# Substitutions in a minibinder against an HTH arsR-type domain-containing protein

Target, an HTH arsR-type domain-containing protein: MTKCDDFFRALSDETRQSILKMLERGQMCVCEIVRAFDVSQPTISHHLDILKRAGLIESERKGQNIYYSLNKNWFKECCCDFLSMFECCLDMVKTDKVAEKAKKIKQTARRTKKG

Starting binder: PSLKEMIKLVKNEEFRKLALEFIRLFISFSSIFSKKQLKQLNKFIEVNIKVIEEVLKNEENKELKEFLKILKKYQKEVKKILKQ

Predicted starting complex, target first:
């Protein structure tokens, strides 16, 4: 199992998706994030911890404040890893071979029944 | 996954939900992806569309018809982004 599995689980919550969307535009401190939501700061901090453990966000101290930012490279890596799992199927799109391969599967099954 | 496995996947409700959520998220964050990566997403959508169309030639399936409709909508959105 890779951290990419944790990535999709961390994204399964609407609040966490909204936090990530806010961070797409730039880094934010926790107080700025809390003001965007009608929930307590401990609740937002809990979501930030889940996102950080999944590698989706990073923190950086700037002066007296801690700022969070989207880990864009990890986000892209996990999305592309998901797509790569279907790499052999992607080749089928280029040649209209989906119908031909389906026909071959049906023909093979019929031949084995004759035996 | 093979063609046989892809047919099983598109028929699986959990896969259809995951695929739609993944595509929606990818589109939502499209600004961070390269054109090459967006083309990979378009190919993923196209594979699912073609597999579903092949299944629907041989059986009626309301869930797959609805899934196909949504996939075609998302593919149009991805193609618009790629033209920019």

All structures and binding outcomes here are computed predictions rather than measurements.

## L18Y and I32S

Following L18Y and I32S, the target is predicted to be bound worse than by the starting design. Binder L18 and I32, both in helix 2, originally rest against target F82 and target K72, F75 and K76, respectively. The variant has no reliable pose, so lost hydrophobic packing is only a plausible explanation. The starting design remains the current lead.

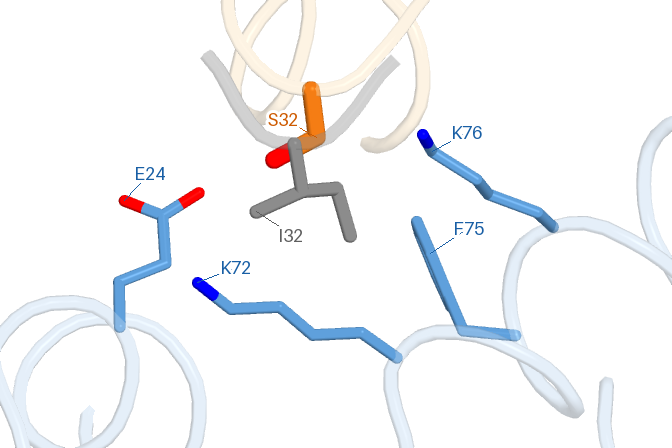
I32S near target E24, K72, F75 and K76, with the old side chain gray, the new one orange and target residues blue. These views use one predicted model apiece and draw its polar contacts as dashes; the text follows the consensus of the predictions, so the two can differ.

## F29L and I32S

F29L with I32S is expected to make the binder less potent at binding than the current lead. In helix 2, F29 covers target L20, K21, E24 and F75, whereas L29 meets target L70 and F75 in a shifted pose. S32 trades its packing for a backbone hydrogen bond to target K76. The smaller side chains probably fill this patch less well, and neither is kept.

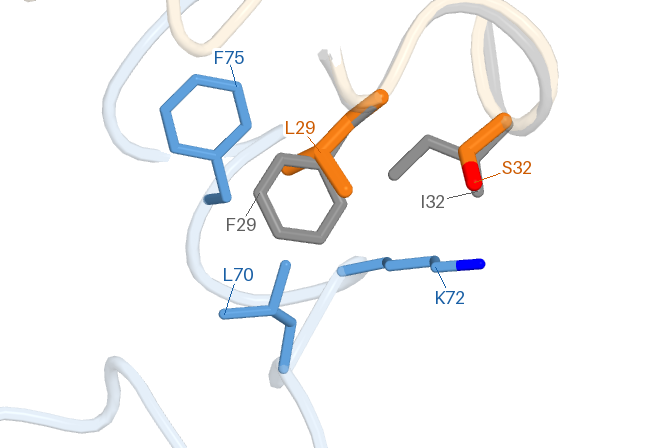
F29L and I32S near target L70, K72 and F75, with the old binder laid onto the new pose.

## R24K and F44Y

In the R24K/F44Y variant, modelled binding is weaker. In the current lead, R24 in helix 2 hydrogen-bonds to target Q17, and F44 in helix 3 sits against target F82, L83 and F86. A hydroxyl may be costly in such oily surroundings, but the variant cannot be placed confidently and neither substitution is isolated. Both are dropped.

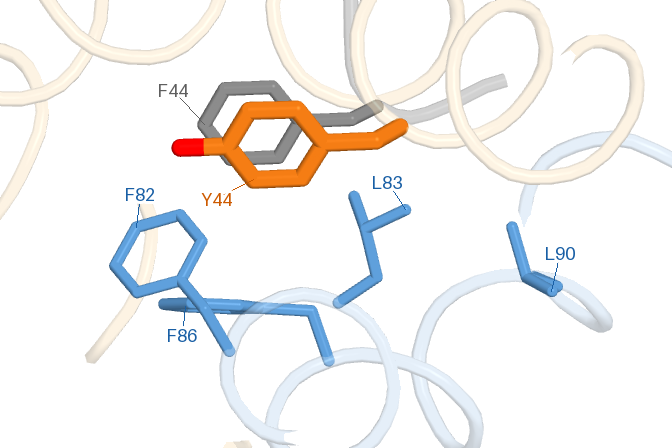
F44Y beside target F82, L83, F86 and L90.

## Q40F and F44L

Q40F and F44L render the binder less sticky in the prediction, so the current lead stands. Q40, in helix 3, only grazes target L83 and L90. No trustworthy pose emerges, but a ring at that peripheral position may be a poor replacement for the one F44 holds against the target's phenylalanines.

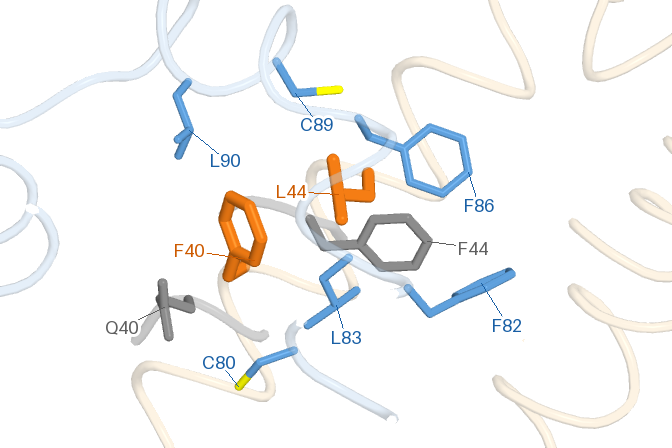
F44L and Q40F near target C80, F82, L83, F86, C89 and L90.

## P1M and F22V

With P1M and F22V, predicted affinity rises. F22 in helix 2 contacts target F8, C79, F82 and L83, while V22 keeps only F8 and F82. In the terminal loop, P1 lies against target F86 and C89, but M1 merely brushes target M85 and F86.

Elsewhere, binder L9, F15 and L18 gain target F86, F82 and F8, respectively, while binder L3 loses target K101, A102 and I105. Valine may let its neighbours settle closer, though the credit belongs to the pair. This variant becomes the current lead.

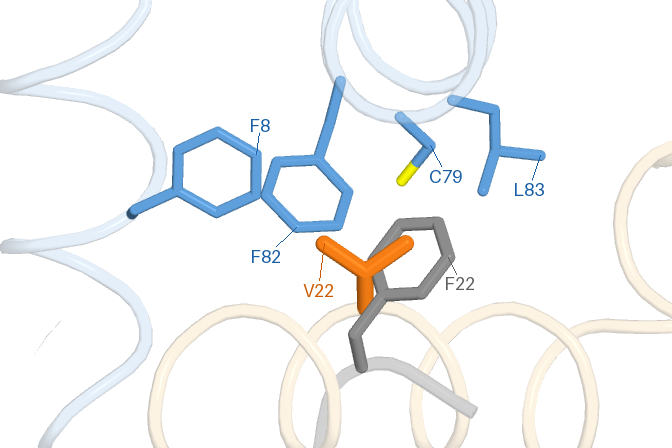
F22V among target F8, C79, F82 and L83.

## F15Y

After F15Y, the target is expected to be bound about as well as by the current lead. Either ring at this helix 2 position meets target F82 and F86, suggesting room for the hydroxyl. Binder L3 regains target K101, A102 and I105 without evident benefit. F15 stays.

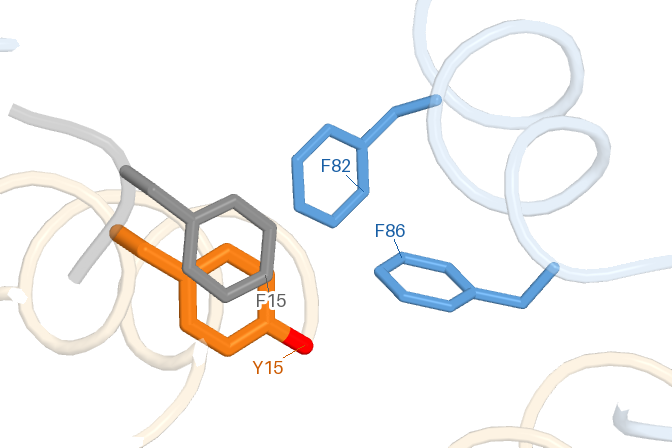
F15Y beside target F82 and F86.

## V47I

V47I leaves predicted binding potency about equal. V47, in helix 3, has no steady target contact in the current lead, while the larger isoleucine reaches target F86, C89 and L90. The added contacts do not translate into a gain, and valine is retained.

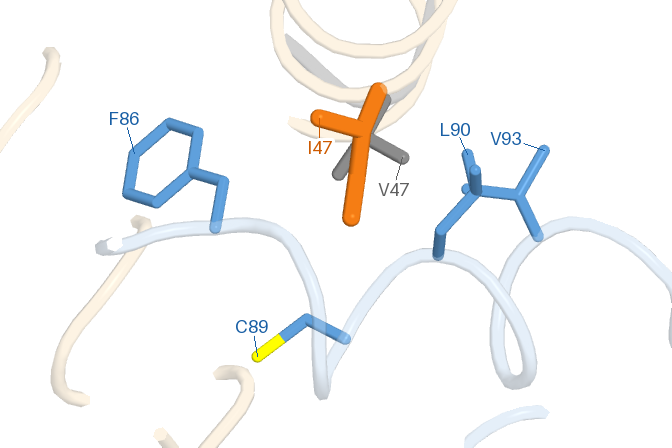
V47I near target F86, C89, L90 and V93.

## S31Y and V51F

In the S31Y/V51F variant, the computed association is weaker. S31 in helix 2 hydrogen-bonds to target E24, whereas tyrosine only leans against it. Binder S28 also loses its backbone hydrogen bond to target K21. Position 51 in helix 3 has no steady target contact either way. The lost polar bonds may explain the decline, although F51 could act indirectly. Neither is kept.

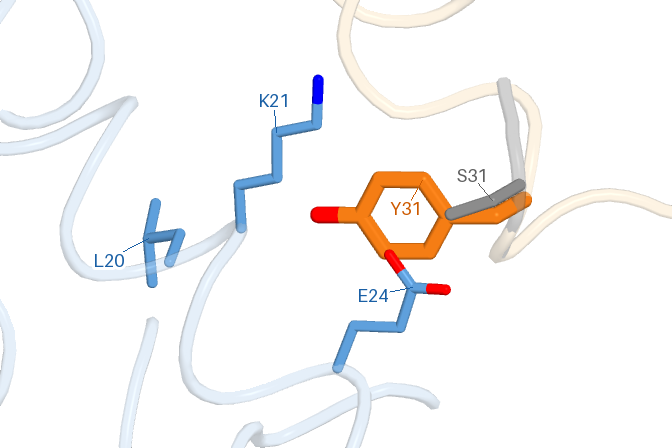
S31Y near target L20, K21 and E24, with the old binder laid onto the new pose.

## S28M and F33Q

S28M and F33Q are predicted to make the binder less sticky. M28 in helix 2 keeps the backbone bond to target K21 and adds packing against target Q17. In the following loop, F33 covers target F75, K76 and C79, but Q33 scarcely reaches F75. Losing that ring probably outweighs anything methionine adds, and the pair is discarded.

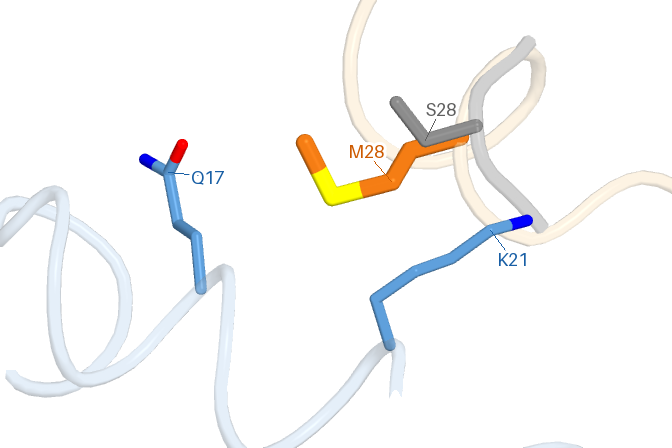
S28M beside target Q17 and K21.

## S28R

Through S28R, the binder's predicted affinity rises. Serine offers only the backbone hydrogen bond to target K21. Arginine preserves it, forms a salt bridge with target E14, hydrogen-bonds to target Q17 and S18, and lies along Q17. Its length and positive, hydrogen-donating tip appear well matched to this polar patch. R28 joins the current lead.

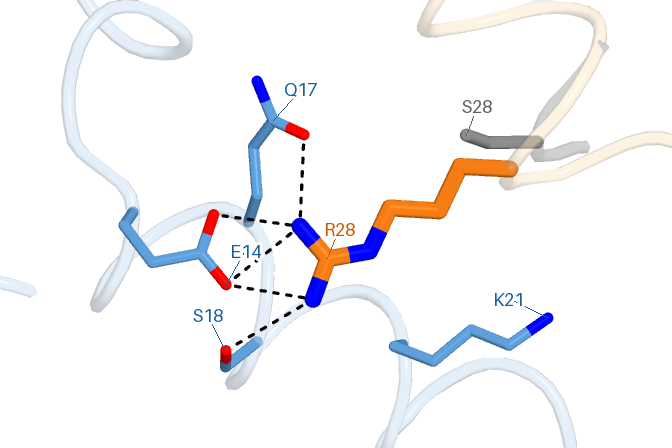
S28R with target E14, Q17, S18 and K21.

## I32S and F33S

Following I32S and F33S, predicted binding is far worse. Binder I32 and F33 together cover target E24, F75, K76, C79 and C80. S32 instead hydrogen-bonds to E24, and S33 hardly touches F75. New polar contacts, including one from binder Q40 to target E87, apparently cannot replace that hydrophobic cover. The current lead stands.

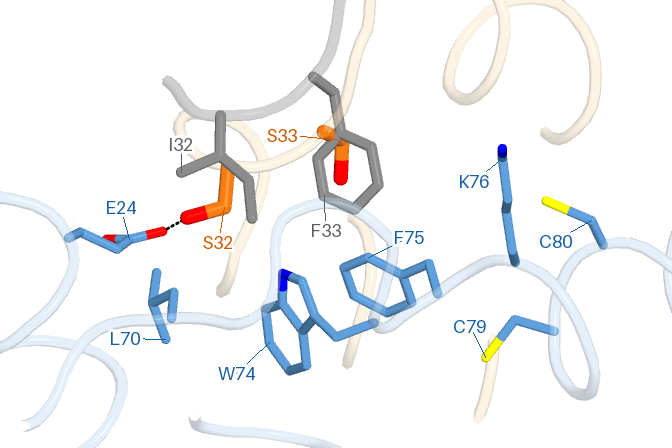
I32S and F33S near target E24, F75, K76, C79 and C80.

## K43E

K43E is expected to leave the binder about equally potent at binding. Both side chains at this helix 3 position rest on target L90, presumably through their aliphatic stems. Although K43 lies near the like-charged target K94 in the starting design, reversing its charge brings no clear gain here. K43 stays.

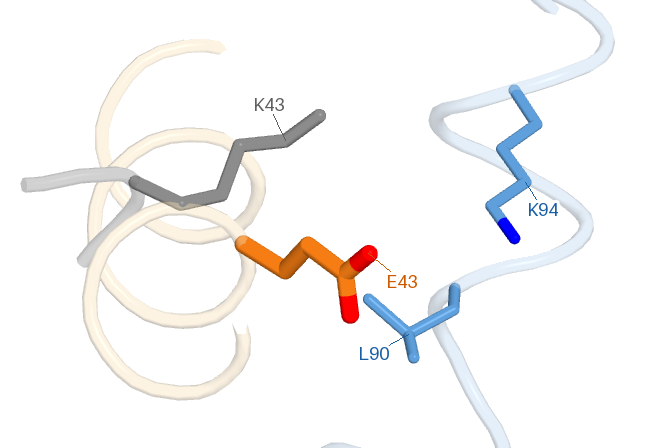
K43E near target L90 and K94.

## L18A and F33G

In the L18A/F33G variant, modelled binding is far weaker. The substitutions strip away side chains that meet target F8 and F82 (binder L18) and target F75, K76, C79 and C80 (binder F33). Glycine may also loosen the loop, but without a dependable pose the cause remains an inference. Both are dropped.

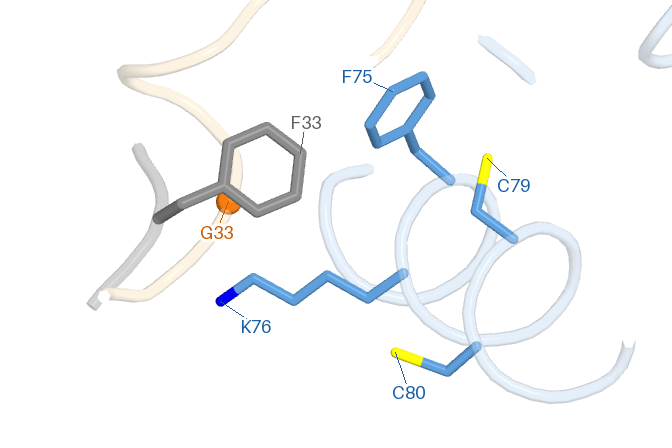
F33G beside target F75, K76, C79 and C80.

## N42D and Y74D

N42D and Y74D make the binder stickier in the prediction. Neither position 42 in helix 3 nor position 74 in helix 4 steadily contacts the target, before or after. Binder L9 gains target M85 and binder V22 gains target C79, but the contacts do not explain how the aspartates help. Both enter the current lead.

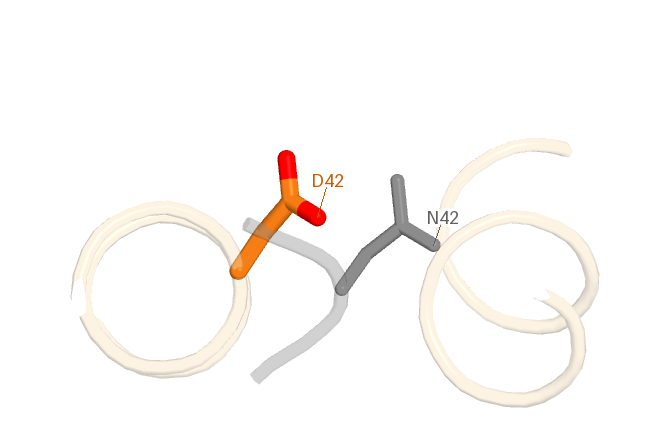
N42D, with no target residue close enough to draw.

## L18Q and E21L

With L18Q and E21L, both in helix 2, computed affinity rises. Q18 keeps leucine's contacts with target F8 and F82. E21 has no steady partner in the current lead, whereas L21 nestles against target F8 and L11, and binder L25 gains target F7. Extending the hydrophobic face is a likely reason, although neither substitution is tested alone. Both are carried forward.

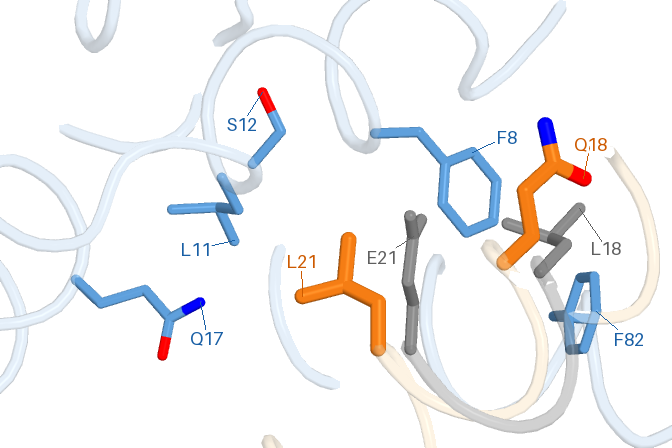
L18Q and E21L near target F8, L11, S12, Q17 and F82.

## F26M

After F26M, the target is predicted to be bound about as well as by the current lead. Methionine preserves this helix 2 position's contacts with target C79 and L83, so hydrophobic bulk seems sufficient without a ring. F26 stays.

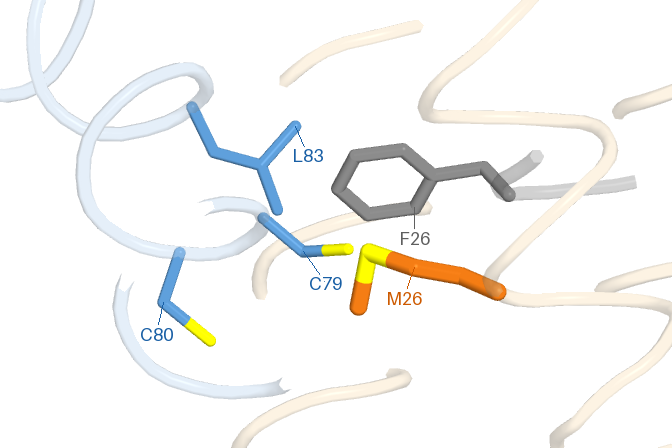
F26M beside target C79, C80 and L83.

## M1V and F15M

M1V with F15M is expected to lower binding potency. V1 loses the terminal loop's contact with target C89, and M15 keeps target F82 and F86 but loses M85. Binder M6 and V47 also let go of target F86. Thinner coverage of this hydrophobic patch may be responsible, and neither substitution is kept.

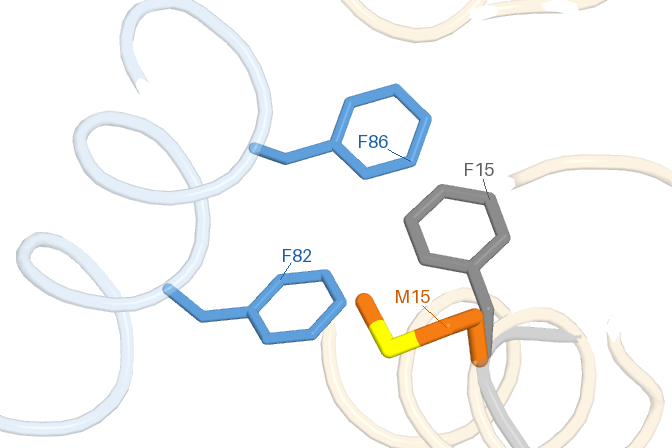
F15M near target F82 and F86, with the old binder laid onto the new pose.

## The final design and what the target wants

The best design carries P1M, L18Q, E21L, F22V, S28R, N42D and Y74D. It is predicted to bind far better than the start, with a confidently modelled interface.

Final binder: MSLKEMIKLVKNEEFRKQALLVIRLFIRFSSIFSKKQLKQLDKFIEVNIKVIEEVLKNEENKELKEFLKILKKDQKEVKKILKQ

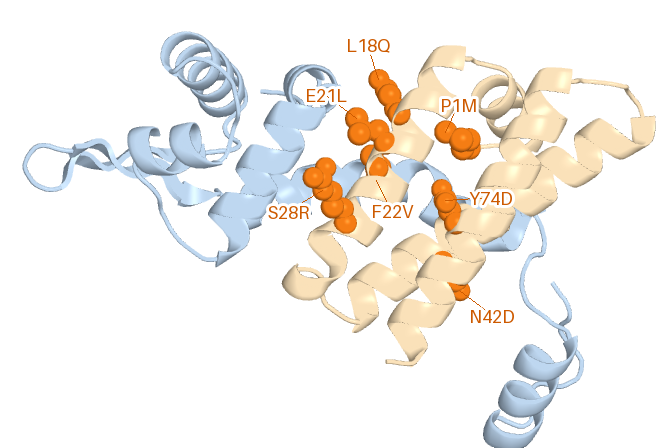
The final complex, with the target pale blue, the binder pale orange and side chains that differ from the start as orange spheres.

The predictions favor a broad hydrophobic face. Binder L21, V22, L25 and F26 cover the region around target F8, L11, C79 and L83, while binder F15 and F44 meet target F82 and F86. Binder F29, I32 and F33 gather around target F75. Bigger is not always better: valine serves at 22, and tyrosine at 15, methionine at 26 and isoleucine at 47 make little difference.

At the polar edge, they favor arginine at 28, reaching target E14, Q17 and S18, which is the only gain traced to a single substitution. A small hydrogen-bonding residue at 31 appears to suit target E24. Aspartates at 42 and 74 are favored together, for unclear reasons.

The predictions argue most strongly against small or polar residues at 32 and 33, and also caution against replacing F29 or F44, though all of that evidence comes from paired substitutions.